Nanobody variants against a YokE-like PH domain

The nanobody covers a patch of beta strands and neighbouring loops on its target, a YokE-like PH domain-containing protein from Bacilli. This surface mixes hydrophobic and polar side chains with exposed backbone. All structures and binding outcomes here come from computation, and none has been measured.

Target sequence: MLISKSMINHFTRSFSDEDTVICYADSQTLSGASNKAILIMNHSTLHILFFNVTLSKVIQQVELSFTDFHDETFSNNPFALSSTWSFYIGKSKWRFRIMKKILTLGDMQKEFIIRIQEKIR

Starting nanobody: EVQLVESGGGLVQPGGSLRLSCAASRFDIGLYLLYWVRQAPGKGLEWVSEIDSFEDTIKYPDSVKGRFTISRDNAKNTLYLQMNSLRPEDTAVYYCAAKALLRITNADGKSDYRGQGTLVTVSS

Here is the predicted structure of the unmutated complex.
């Protein structure tokens, strides 16, 4: 299963705003349909596409408003290969592991992580 | 297939008990308002119980309060209704339902679900 810009662009065409950042993430908790996700973020919302195990089909799409987030944290150890982004919507905990680099995605992971850091600041 | 499937209905005598189950397939129930409704013969839908996974709140109408208990098991992706002290007026088709509390779209293009129902008959 190979994650690529082509694969991501195929599933994210409808989210083509200029201010949008997109990354691949592992979902580590809860209410998502799977642990394989594409995250799509603008200034006010997070869209999540959950995939089947072969990365061929979106099996669930979720839209979250940042106004509903609470207890948001971002763990970005400079020596780790990934960062962890966590937040709550109501009592539901959401947690994503975001690899800092995925070779086939150029700077997409880095740009997403920067946007999270700017958001939380 | 994305769906809710009820089971556990049947014939029971007054004063008896039944436990209904509602299994969710291909979506997690954790972001949903989950509820039971029932339809007695010749009548409309009556709300019976709900559980709000965001607030962890549970509500019942007076007609079933103290006799019915809603619960959920996220690990099994299943909603339950424990019905005790059953009365003839509890005879109905019972449906489980899920209403998305967020903007969710599943693979079938739907956000909200209702099962096909399970019949509960309370009769001597």

Numbering runs sequentially along each chain, with no antibody scheme. In the starting model, the binder's CDR3 loop lies along the target strand from I59 to L64, CDR2 meets target K91, and CDR1 reaches target S31 and W94.

1. Replacing F with P at position 54, in CDR2, reduces predicted target engagement relative to the starting design. The backbone of F54 hydrogen bonds to that of target K91, whereas the variant cannot be placed reliably. Proline lacks an amide hydrogen and restricts the backbone, either of which could upset this pairing. F54 stays.

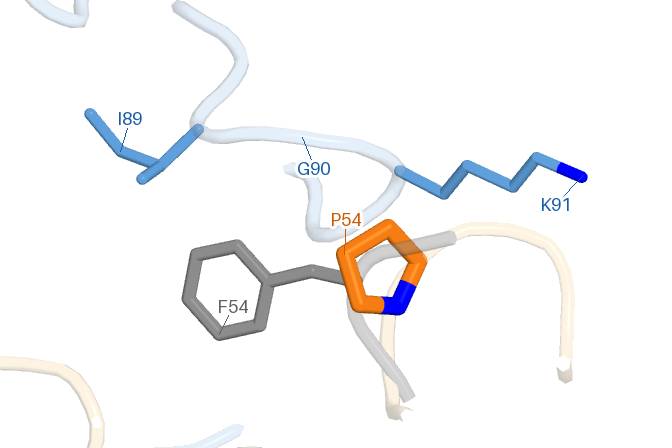
F to P at position 54 near target I89, G90 and K91, with the variant laid onto the earlier pose (old side chain gray, new orange, target residues blue). These views use one predicted model apiece and draw its polar contacts as dashes; the description keeps to bonds found in a majority of the models.

2. With L to V at position 102, in CDR3, affinity is estimated to be higher than that of the starting design. Both side chains rest against target L64, so the contacts do not explain the gain, though the shorter valine may fit this pose more easily. The variant becomes the best design so far.

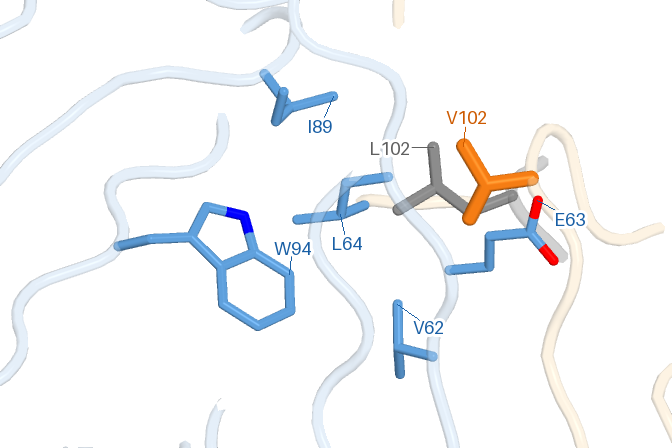
L to V at position 102, with target V62, L64, I89 and W94.

3. Following D to P at position 28, in CDR1, the binder is expected to bind about as tightly as the best design so far. D28 only grazes target L30, S31 and S92, and proline sits just as lightly against target S31 and Q60. The acidic group seems to contribute little here. The replacement is set aside.

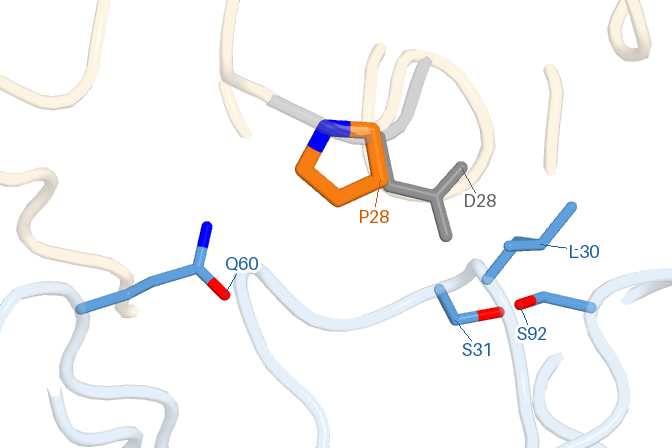
D to P at position 28, with target L30, S31, Q60 and S92.

4. Replacing I with D at position 104, in CDR3, sharply reduces predicted engagement. I104 lies against target V62, and with aspartate no dependable complex emerges. The likely cost is losing a hydrophobic contact while pressing a charge against a nonpolar part of the strand. I104 stays.

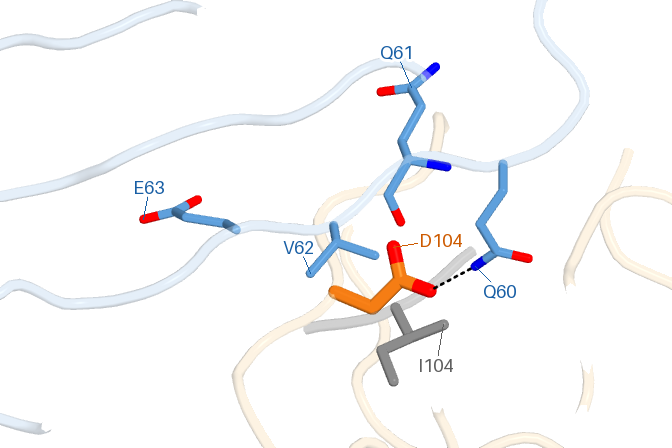
I to D at position 104, beside target Q60 through E63.

5. With S to D at position 53, in CDR2, estimated affinity is close to that of the best design so far. Serine brushes target K91, while aspartate settles against it, and the backbone of binder G30 gains a hydrogen bond to target S92. An acid near lysine looks attractive, but no salt bridge appears and the added contacts bring no clear benefit. S53 stays.

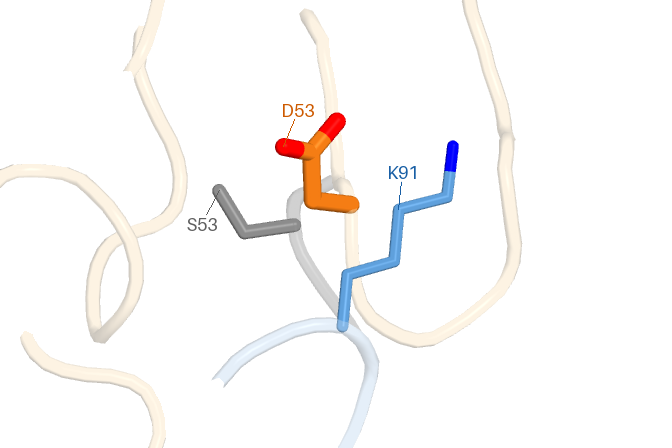
S to D at position 53, beside target K91.

6. Following D to S at position 28, the binder is predicted to hold the target about as tightly as the best design so far. In place of aspartate's glancing contacts, serine nestles against target S31 and G32 and hydrogen bonds to their backbone. Such bonds to a loop may do little more than replace bonds to water. The replacement is not kept.

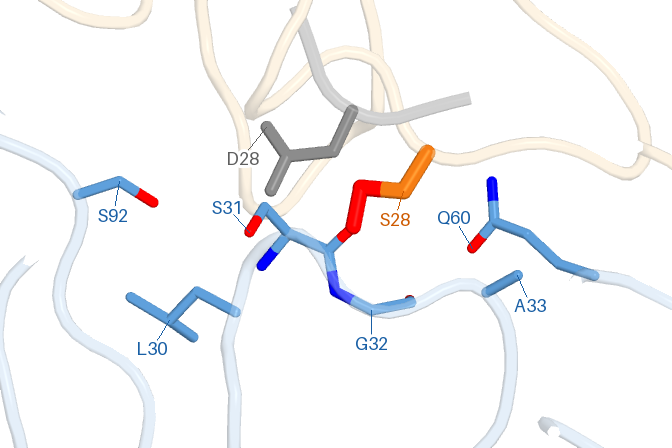
D to S at position 28, with target L30 through A33, Q60 and S92.

7. Replacing S with E at position 53 reduces modelled engagement. The faint contact with target K91 gives way to an equally faint one with target S92, and binder F54 loses the contact it makes with target I89 in the best design so far. Since aspartate is tolerated here, glutamate's extra length is a likelier cause than its charge. S53 stays.

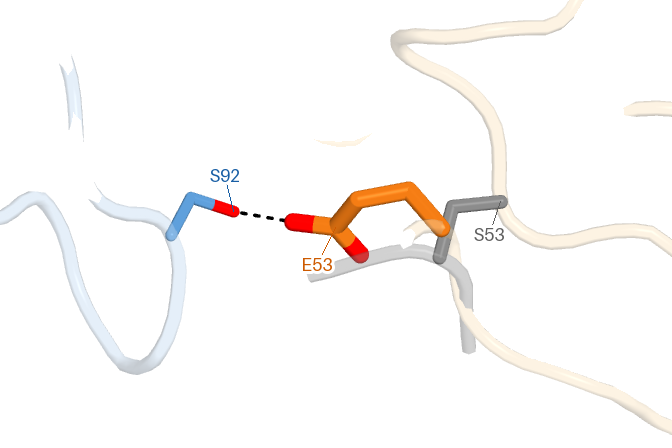
S to E at position 53 near target S92, with the old binder laid onto the new pose.

8. With R to S at position 26 and N to T at position 106, affinity is estimated to be far lower than that of the best design so far. Beforehand, R26 in CDR1 has no lasting target contact, while N106 in CDR3 hydrogen bonds to target Q60. The variant's placement is uncertain. Losing that bond is a plausible cause, but the paired replacements cannot be separated, and both are dropped.

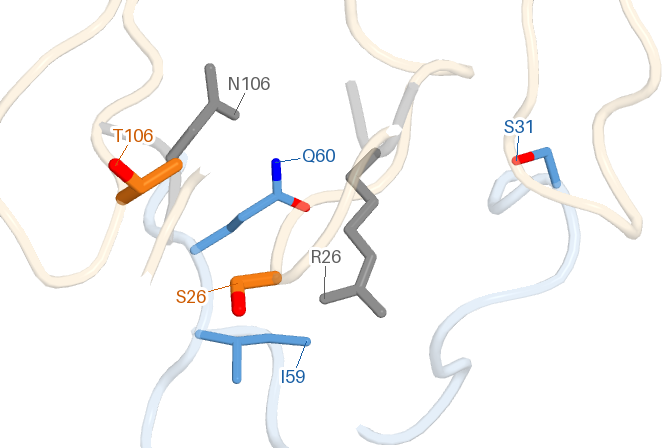
R to S at position 26 and N to T at position 106, with target S31, I59 and Q60.

9. Following V to H at position 102 and I to R at position 104, the binder is expected to bind much less tightly. V102 and I104 sit against target L64 and V62, respectively, and the variant finds no convincing arrangement on the target. Larger polar or charged groups probably suit this hydrophobic surface poorly, though the share of each is unknown. Neither is kept.

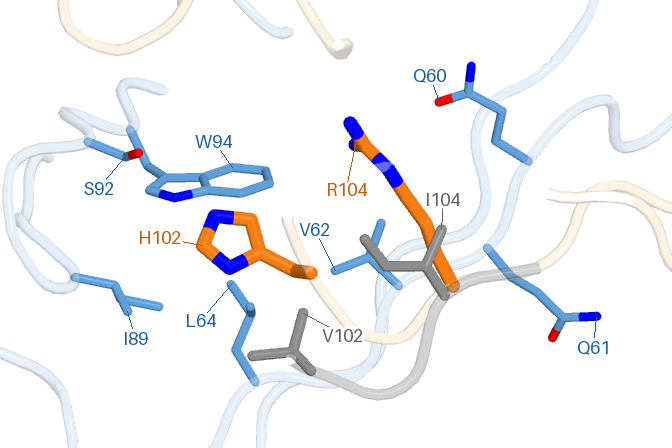
V to H at position 102 and I to R at position 104, with target Q60, V62, L64 and W94.

10. Replacing V with F at position 102 greatly reduces predicted engagement. Valine meets target L64, whereas the phenylalanine variant has no trustworthy bound structure. Hydrophobicity alone appears insufficient: leucine and valine both fit here, but a rigid aromatic ring may be too bulky. V102 stays.

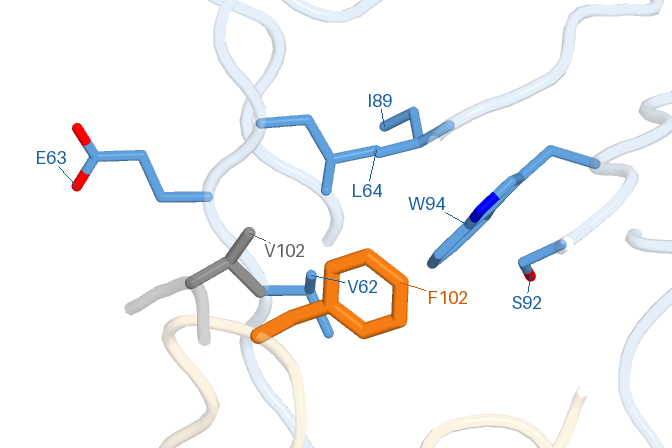
V to F at position 102, with target V62, L64, I89 and W94.

11. With L to V at position 31, in CDR1, computed affinity is close to that of the best design so far. Leucine leans on target W94, while valine meets target I89, and binder D28 gains a hydrogen bond to target S92. Exchanging one hydrophobic partner for another seems to be an even trade. L31 stays.

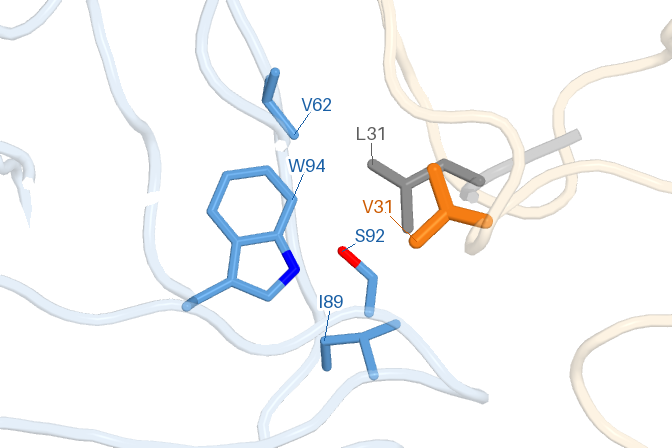
L to V at position 31, with target V62, I89, S92 and W94.

12. Following D to P at position 28 and F to I at position 54, the binder is predicted to bind more tightly. P28 rests against target S31, which aspartate only skims, and I54 takes over phenylalanine's hydrophobic contact with target I89. Proline alone makes little difference in trial 3, suggesting that the gain comes from isoleucine or from the combination, but I54 is not tested alone. Both replacements enter the best design so far.

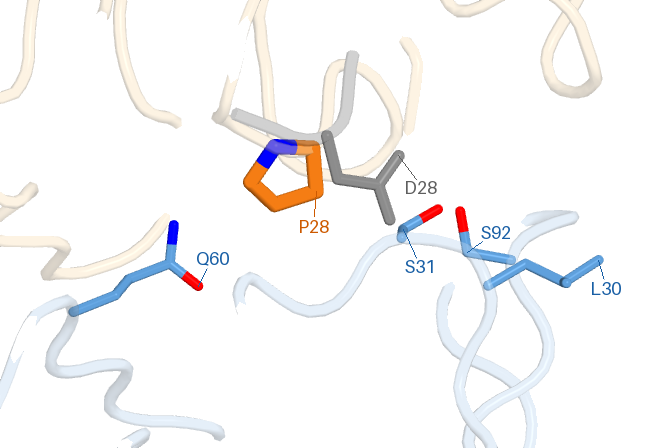
D to P at position 28, with target L30, S31, Q60 and S92.

13. Replacing R with K at position 103 and A with P at position 107, both in CDR3, reduces predicted engagement. Lysine keeps arginine's backbone pairing and close contact with target E63 but loses the salt bridge, perhaps because its reach is shorter. Proline still touches target I59 but lacks alanine's backbone hydrogen bond to it. Either loss could matter, and neither replacement is kept.

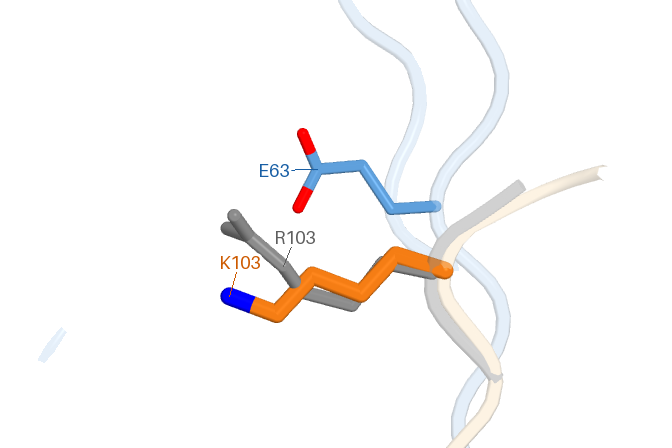
R to K at position 103, beside target E63.

14. With N to L at position 106, affinity is estimated to be far lower than that of the best design so far. Asparagine hydrogen bonds to target Q60, and the leucine variant cannot be positioned with any assurance. Leucine is of similar size but has no polar group, so the amide appears important. This also fits trial 8, where threonine is polar but shorter. N106 stays.

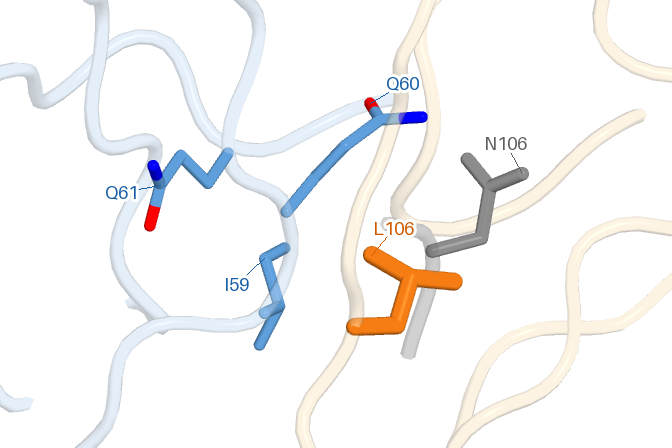
N to L at position 106, with target I59, Q60 and Q61.

15. Following V to L at position 102, the binder is expected to bind more tightly than the best design so far. The pose shifts, and leucine reaches target V62 and W94 as well as L64, valine's partner. Binder P28 leaves target S31 to lie against I59 and Q60, with a backbone hydrogen bond to the latter, while binder A107 loses its hydrogen bond and packing with target I59. The ranking reverses that of trial 2, possibly because P28 and I54 now allow a pose that suits the longer side chain. L102 is carried forward.

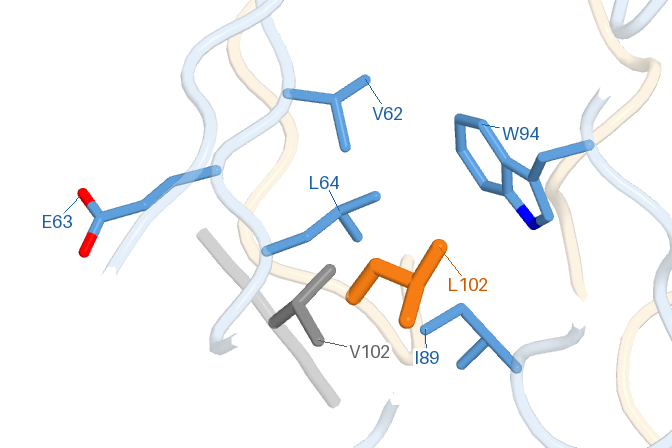
V to L at position 102, with target V62, L64, I89 and W94.

16. Replacing T with N at position 105, in CDR3, sharply reduces modelled engagement. T105 pairs backbone to backbone with target Q61, and the variant has no well-defined position on the target. Asparagine could make the same bond, so the contact alone does not explain the loss. Beta-branched threonine may better hold the extended shape that pairing requires. T105 stays.

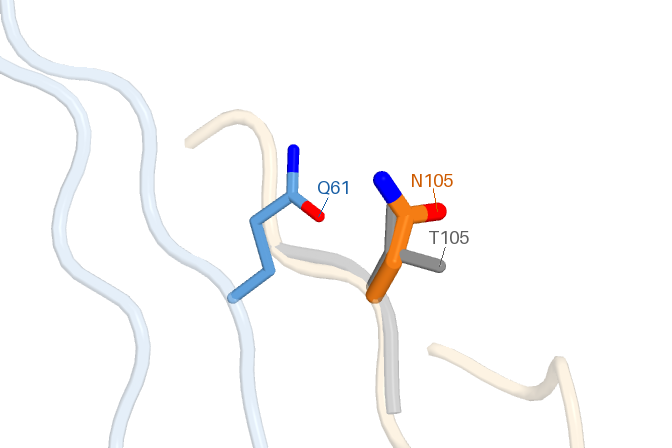
T to N at position 105, beside target Q61.

The best design overall is the variant from trial 15. It differs from the start by D to P at position 28 and F to I at position 54, with position 102 back at leucine. Its predicted binding is far better than that of the start, although confidence in the modelled interface is moderate.

Final nanobody: EVQLVESGGGLVQPGGSLRLSCAASRFPIGLYLLYWVRQAPGKGLEWVSEIDSIEDTIKYPDSVKGRFTISRDNAKNTLYLQMNSLRPEDTAVYYCAAKALLRITNADGKSDYRGQGTLVTVSS

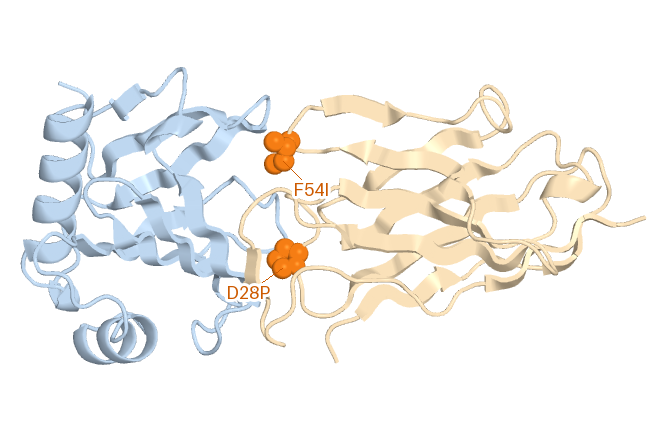
The whole final complex, with the target pale blue, the binder pale orange and the changed binder side chains, P28 and I54, as orange spheres.

The predictions favor a binder whose CDR3 runs along the target strand from Q60 to L64, with the backbones of binder R103 and T105 paired to target E63 and Q61. Aliphatic side chains at binder positions 102 and 104 cover the hydrophobic surface: isoleucine at 104 meets target V62, and leucine at 102 spans target V62, L64 and W94. The choice between leucine and valine at 102 depends on the rest of the binder. The favored CDR3 also keeps arginine at 103 for a salt bridge to target E63, threonine at 105, and asparagine at 106 for a hydrogen bond to target Q60.

Around this core, the predictions favor binder P28 and I54 together, with P28 against target L30, A33, I59 and Q60 and the I54 backbone bonded to target K91 and S92. Binder position 31 accepts leucine or valine, and extra polar contacts from positions 28 and 53 bring no clear gain. The binder replacements to avoid are an aromatic ring at 102, a charge at 104, asparagine at 105, loss of the amide at 106, proline at 54, glutamate at 53, and lysine at 103 combined with proline at 107.